# Editing a minibinder against a tick ribonuclease subunit

The starting design was an 85-residue minibinder modelled against the putative ribonuclease P 14 subunit from Ixodidae, the hard ticks.

Target sequence: MANPKNNFHIVCRPQYVYMDASLNFEEPQEDIDASIFKFVIVQALKKLFGEVGASVTVDVLRFRESDLRAYLRVRSSNLVRLWSSLTLASSYNGKPCFFRIYKVKLLLQPF

Starting binder sequence: DEQEIVFDINLEKVGDENVVTVIASLNGQQVMTTTKKAGADDDLILTKIFSAILGGFKIKIKLEIEASPDFKNVKIKIDAELELN

In silico complex, binder last:
Amino acid sequence: MANPKNNFHIVCRPQYVYMDASLNFEEPQEDIDASIFKFVIVQALKKLFGEVGASVTVDVLRFRESDLRAYLRVRSSNLVRLWSSLTLASSYNGKPCFFRIYKVKLLLQPF
Amino acid sequence: DEQEIVFDINLEKVGDENVVTVIASLNGQQVMTTTKKAGADDDLILTKIFSAILGGFKIKIKLEIEASPDFKNVKIKIDAELELN
Repeated sequence: MANPKNNFHIVCRPQYVYMDASLNFEEPQEDIDASIFKFVIVQALKKLFGEVGASVTVDVLRFRESDLRAYLRVRSSNLVRLWSSLTLASSYNGKPCFFRIYKVKLLLQPF
Repeated sequence: DEQEIVFDINLEKVGDENVVTVIASLNGQQVMTTTKKAGADDDLILTKIFSAILGGFKIKIKLEIEASPDFKNVKIKIDAELELN
């Protein structure tokens, strides 16, 4: 039996998480760019977790200015920190706001 | 602290059929098994969606397998999404 490969053993570990989220203000704000969007996220992390939160790497991907929506990439170990911080965020610069989370996708990476 | 899911996939010829068997294990515990049969001249196509708890989160996993009848071309795709609802 000179068979092709018949058995596959695939080990998957969560590596990164992609969170589809938008920032929503009660009063529409003008000129919120990707840098400000990220700053709001970092401040939310810092408010809840201090300097540990500030050290979490969050990549803002495909930011869309029209509805302040982006994919947020974090390592899987920081998903709880990011998610809880965004859920508790309620203002920026004295302006009431909140994050809406649409989808969370895990990237399973072979070991 | 080690969070992993393992897929054991076996392709075999049984008589005039091609058979795929899949066992998925989460941290060493079996969480899913499935099997699919196709004729000896047909592509073997399996799609399986199942849920598992990984790192405290409920996730939906989609497994797709496509194998040529001679098993020379095998494609395996795995996607996972957190269930928010």

All structures and binding effects described here were predicted by computation, and none was measured experimentally.

The binder sat on the target through two stretches of strand pairing. In its first strand, I5, F7, I9 and L11 formed backbone hydrogen bonds with target C12, I10, F8 and N6, respectively. In its sixth, A80 and L82 paired with target L106 and V104. Binder E4 formed a salt bridge with target R13, while binder F57 rested against a target helix. Each variant was made from, and compared with, the best design so far, called the incumbent. Edits always refer to binder positions.

## D8M+F57W+F71Q+A80Y

Binder D8 hydrogen-bonded to target H9, binder F57 covered target L79, V80 and W83, and binder F71 grazed target P4, K5 and N6. Binder A80 met target L106 and L108. Replacing all four was predicted to diminish binding greatly. The variant could not be placed reliably on the target, so contacts offered no explanation and no single edit could be blamed.

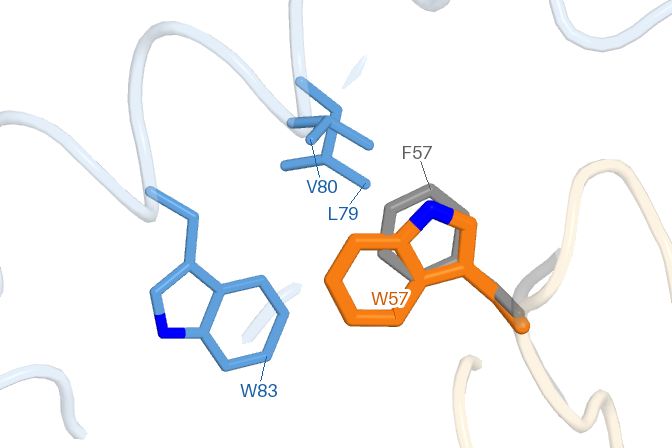
F57W beside target L79, V80 and W83, with the old side chain in gray, the new one in orange and target residues in blue. The close-ups each come from a single predicted structure, whose polar contacts are dashed; the discussion ignores those that don't recur across predictions.

## V6T

V6, in the binder's first strand, lay against target V11. With threonine there, the predicted effect was neutral. The similarly shaped but more polar side chain kept that contact and also reached target H9, without evident benefit.

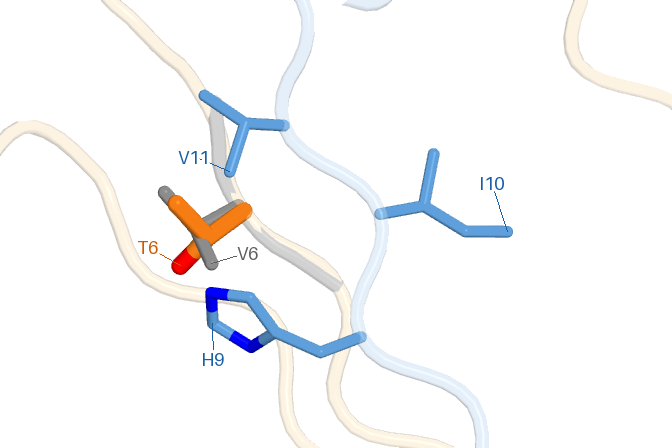
V6T with target H9, I10 and V11.

## Q3N+Q30E+I45V+I49E

Binder loop residue Q3 only brushed target C12, R13 and P14, and the other three positions, all in strands, had no lasting contact. The variant scored about level with the incumbent. None of the new side chains engaged the target more closely, which probably explained why two added negative charges mattered little.

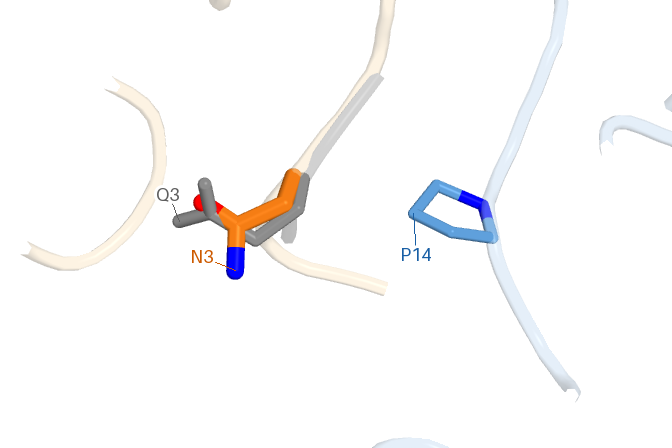
Q3N near target P14.

## K72M

K72 projected from a binder loop and just reached target P4. Methionine was predicted to leave binding essentially unchanged. It settled against the proline ring, but this small nonpolar contact apparently added little, and the starting design remained the incumbent.

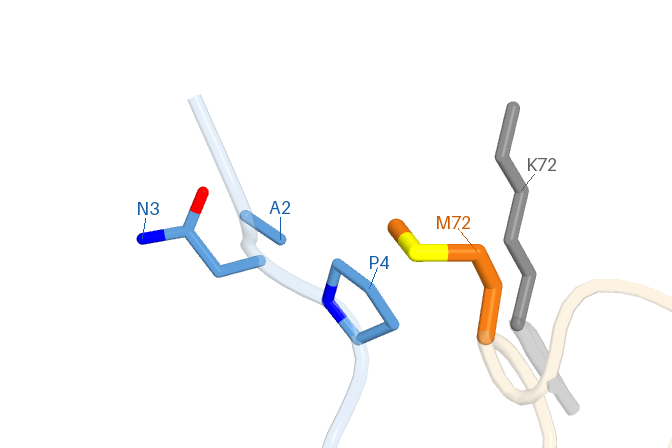
K72M beside target A2, N3 and P4.

## E2W

E2, in the binder's N-terminal loop, made only glancing contact with target R13. Tryptophan was predicted to boost binding, and the edit was carried forward. W2 lay against target P14, S76, L79 and L106 and hydrogen-bonded to the backbone of S76. Its broad indole ring probably helped by covering a largely nonpolar patch that glutamate had not reached.

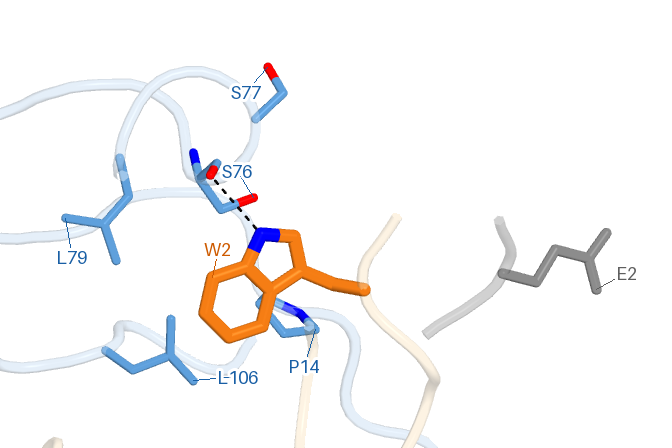
E2W with target P14, S76, S77, L79 and L106, the old binder superimposed on the new pose.

## D70H

Binder loop residue D70 lay at the fringe of the interface, skimming target P4. The histidine variant scored about the same as the incumbent. H70 made no persistent contact, suggesting that this binder position contributed little.

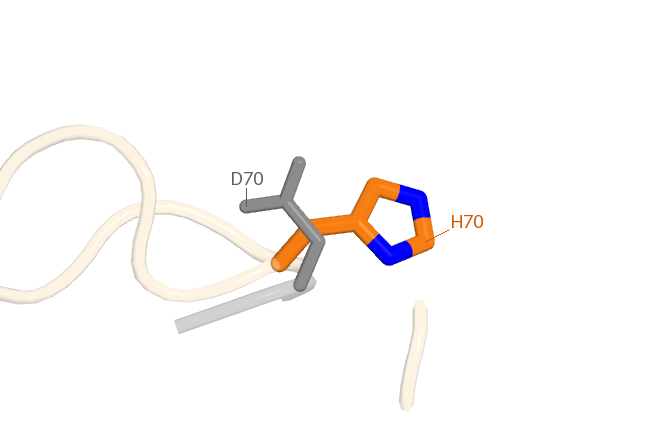
D70H, with no target residue near enough to be drawn.

## I5Y

I5 paired the binder's first strand with the backbone of target C12. The predicted effect of tyrosine was negative. It kept the pairing and reached target P14 and L108, but binder W2 lost its contact with target P14 and its hydrogen bond to target S76, while binder F57 left target L79. The larger ring may have competed with the tryptophan for space.

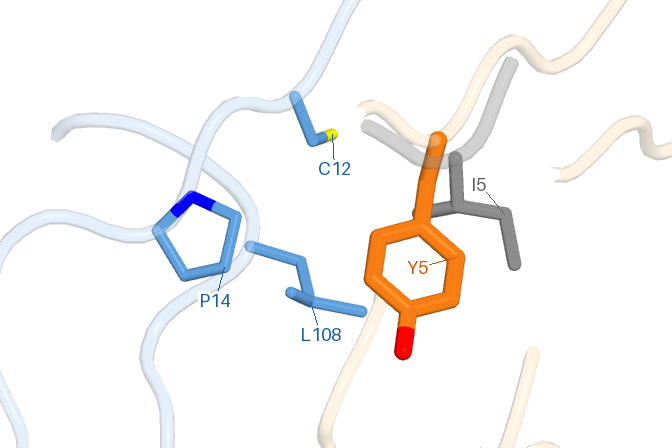
I5Y among target C12, P14 and L108.

## E4V+F7V+D8I+F57M

Binder E4 supplied the salt bridge to target R13, binder F7 leaned on target C12, and binder D8 hydrogen-bonded to target H9. Binder F57 covered the target helix. Changing all four gave a variant that scored below the incumbent.

Binder V4 and I8 still touched target R13 and H9, respectively, but without the polar bonds. Binder V7 kept only its backbone pairing, and binder M57 made no stable contact. Any of these losses could have contributed.

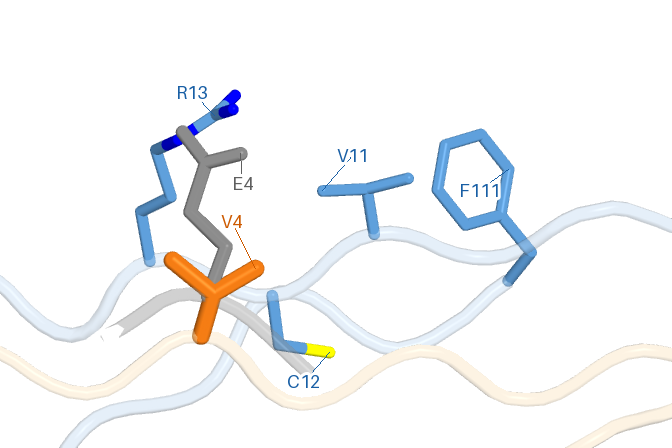
E4V with target V11, C12, R13 and F111.

## W2P+V6T+Q30E+L54I

Binder W2 occupied the patch around target P14, and binder V6 touched target V11. Binder Q30 had no regular partner, while binder L54 grazed target L106. Together the edits were predicted to diminish binding.

Proline kept none of the tryptophan's contacts, threonine again reached target H9, and isoleucine brushed target P14. Since V6T and Q30E had appeared in neutral variants, W2P was the likeliest cause, although this variant did not isolate it.

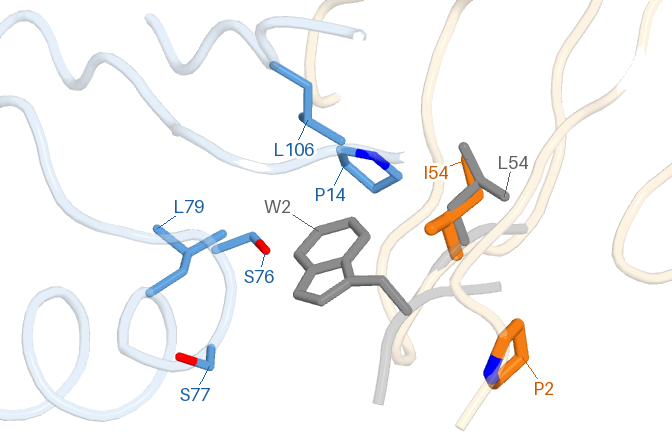
W2P and L54I with target P14, S76, S77, L79 and L106.

## I59W

I59, in the binder's fifth strand, touched target L106. The tryptophan variant scored above the incumbent and replaced it. W59 extended across target V104, K105 and L106, and binder I5 gained contact with target L108. Wider coverage of this target strand probably outweighed the loss of the hydrogen bond between binder W2 and target S76.

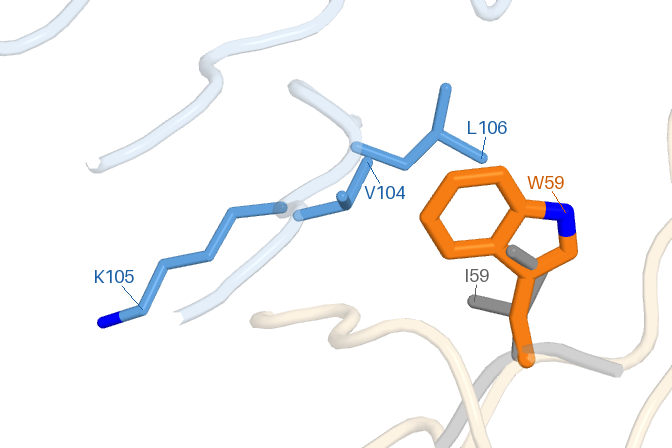
I59W alongside target V104, K105 and L106.

## W2L+I5V+I61M+F71Y

In the incumbent, W2 contacted target P14, S76 and L106. Binder I5 and I61 both touched target L108, the former also meeting target C12, and binder F71 rested on target N6. The predicted effect of editing all four was strongly negative.

Leucine fell short of target L106, valine retained only backbone pairing, and methionine scarcely reached target L108, while tyrosine stayed on target N6. Several losses of nonpolar packing may have added up.

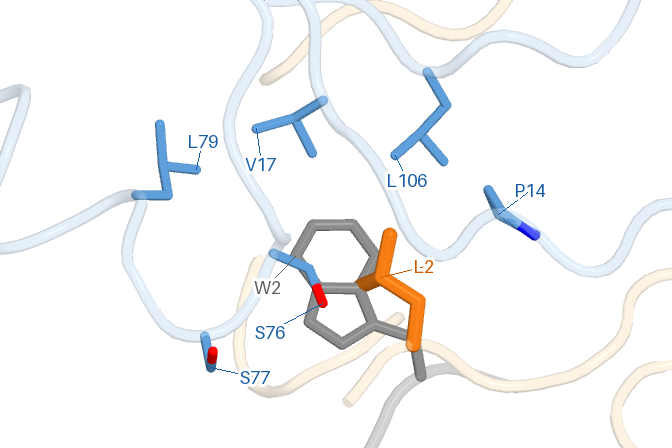
W2L with target P14, V17, S76, S77, L79 and L106.

## W2P

Here proline alone replaced binder W2, which had covered target P14, S76 and L106. The variant scored below the incumbent. Proline made no lasting contact, and binder I5 slipped off target L108. This isolated edit supported the inference that the patch favored a large side chain.

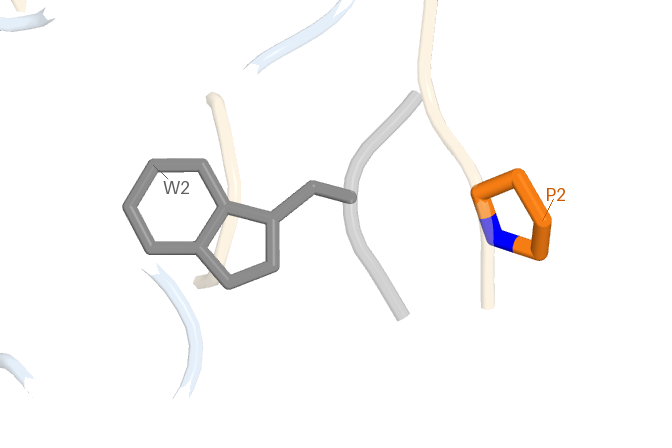
W2P, with the old binder overlaid on the new pose and no target residue within drawing range.

## A80V

A80, in the binder's sixth strand, paired with the backbone of target L106 and nestled against target L106 and L108. Valine was predicted to diminish binding sharply. The pairing survived, but contact with target L108 disappeared, and binder W2, E4 and I5 also lost contacts. A branched side chain probably fitted poorly here and shifted the neighboring interface.

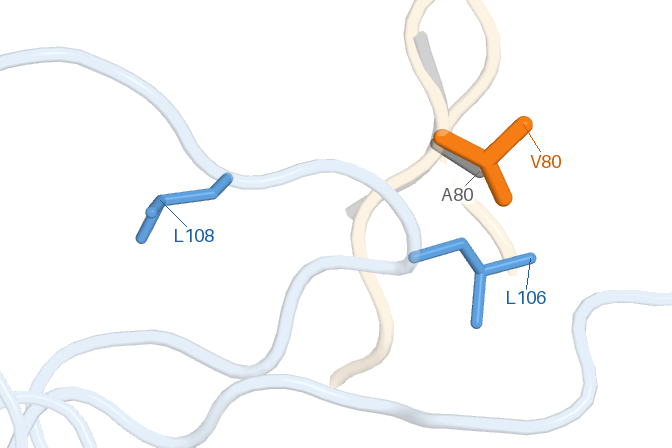
A80V next to target L106 and L108.

## F71W

Binder loop residue F71 rested on target N6. Enlarging it to tryptophan had no appreciable predicted effect. The bigger ring found no additional partner, which may explain the result, and binder N10 lost its hydrogen bond to target N7 without evident cost.

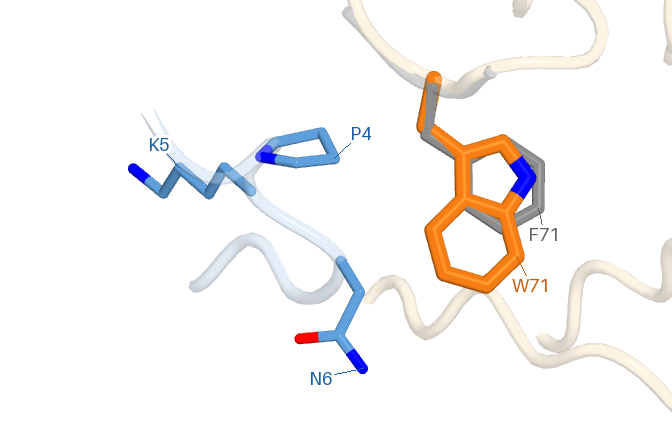
F71W near target P4, K5 and N6.

## L11F

L11, in the binder's first strand, lay against target N6 and paired with its backbone. Phenylalanine scored on a par with the incumbent. It preserved both interactions and reached target F8, but binder I9 lost contact with that same ring, suggesting an even exchange.

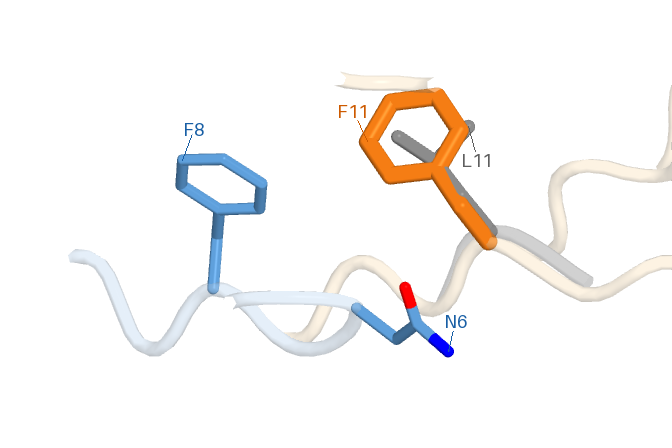
L11F with target N6 and F8.

## E4K

Binder loop residue E4 touched target V11 and formed the salt bridge with target R13. Reversing its charge gave a variant that scored far below the incumbent. No dependable bound arrangement emerged, so new contacts could not be assessed. Replacing attraction to the arginine with repulsion was a plausible cause.

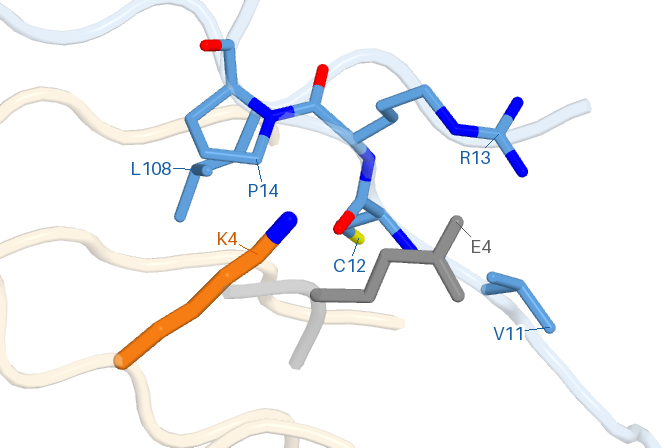
E4K superimposed on the earlier design's pose, with target V11, C12, R13, P14 and L108.

## V6Q

Binder V6, still against target V11, was changed to glutamine. Predicted binding stayed about the same. Like threonine, glutamine contacted target H9 and V11, so this position appeared to tolerate polar side chains of differing length.

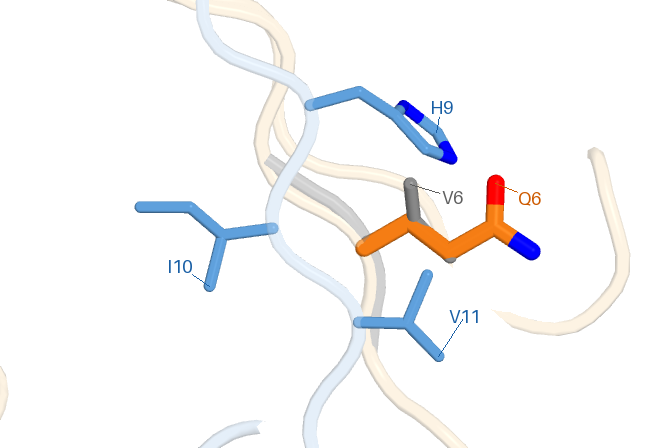
V6Q beside target H9, I10 and V11.

## F7L+L11Y+A80D+L82M

All four positions took part in strand pairing. In addition, binder F7 touched target C12, binder L11 target N6, binder A80 target L106 and L108, and binder L82 target W83 and V104. The combined predicted effect was negative.

Tyrosine and methionine kept their predecessors' contacts, whereas leucine lost target C12. Aspartate formed hydrogen bonds along target K105 to L107 but gave up target L108. Placing a charge at a snug nonpolar site may have been costly, though its share could not be separated.

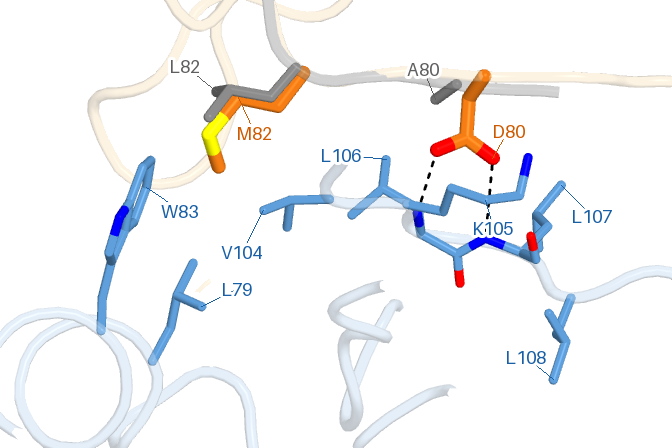
A80D and L82M with target L79, W83 and V104 through L108.

## I53T+L54I+I76V+K77P

L54, in the binder's fourth strand, touched target L106, and binder loop residue I76 touched target F8 and I10. Binder I53 and K77 had no consistent target contact. The combination was predicted to boost binding and became the incumbent.

Binder I54 spanned target P14 and L106, binder V76 kept only target I10, and binder L11 gained target F8. The threonine and proline stayed clear of the target. Better nonpolar fit or a proline-stiffened loop might have helped, but no edit could be credited individually.

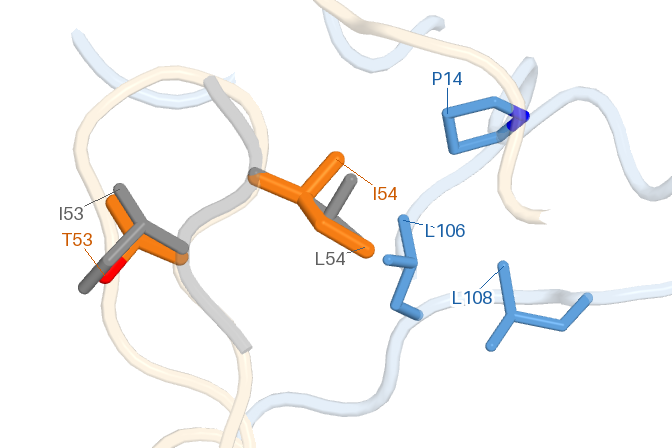
L54I and I53T with target P14, L106 and L108.

## The final design: E2W+I53T+L54I+I59W+I76V+K77P

This last incumbent was the best design overall. It scored far above the starting design, and its interface was predicted with confidence.

Final binder sequence: DWQEIVFDINLEKVGDENVVTVIASLNGQQVMTTTKKAGADDDLILTKIFSATIGGFKWKIKLEIEASPDFKNVKVPIDAELELN

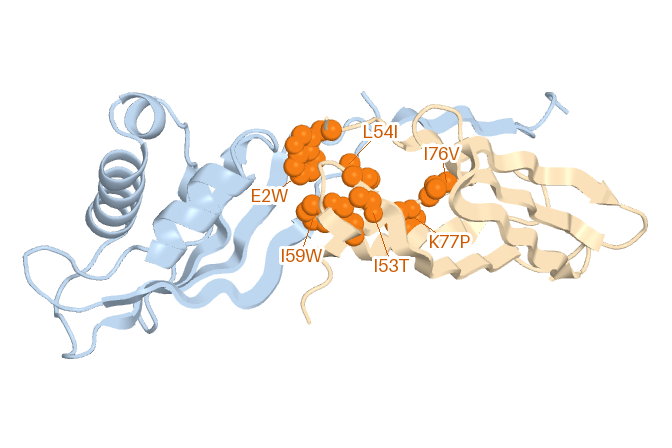
The whole final complex, with the target in pale blue, the binder in pale orange and side chains that differ from the start as orange spheres.

## What the target wants from a binder

The predictions favored a binder that paired its backbone with two target segments, N6 to C12 and V104 to L106, and covered the nonpolar surface nearby. The clearest gains came from tryptophan at binder position 2, against target P14, S76, L79 and L106, and at position 59, along target V104 to L106. Also favored were an acidic residue at binder position 4, facing target R13, isoleucine at position 5 and a small alanine at position 80. Aromatic binder residues F7 and F57 seemed worth keeping, and I54 seemed well placed, although that evidence came only from combined edits.

The predictions disfavored lysine at binder position 4, tyrosine at 5, proline at 2 and extra bulk at 80. The single edits at positions 6, 11, 70, 71 and 72 made little difference. Larger side chains appeared to improve predicted binding where they covered a broad stretch of target surface without displacing the packing around them.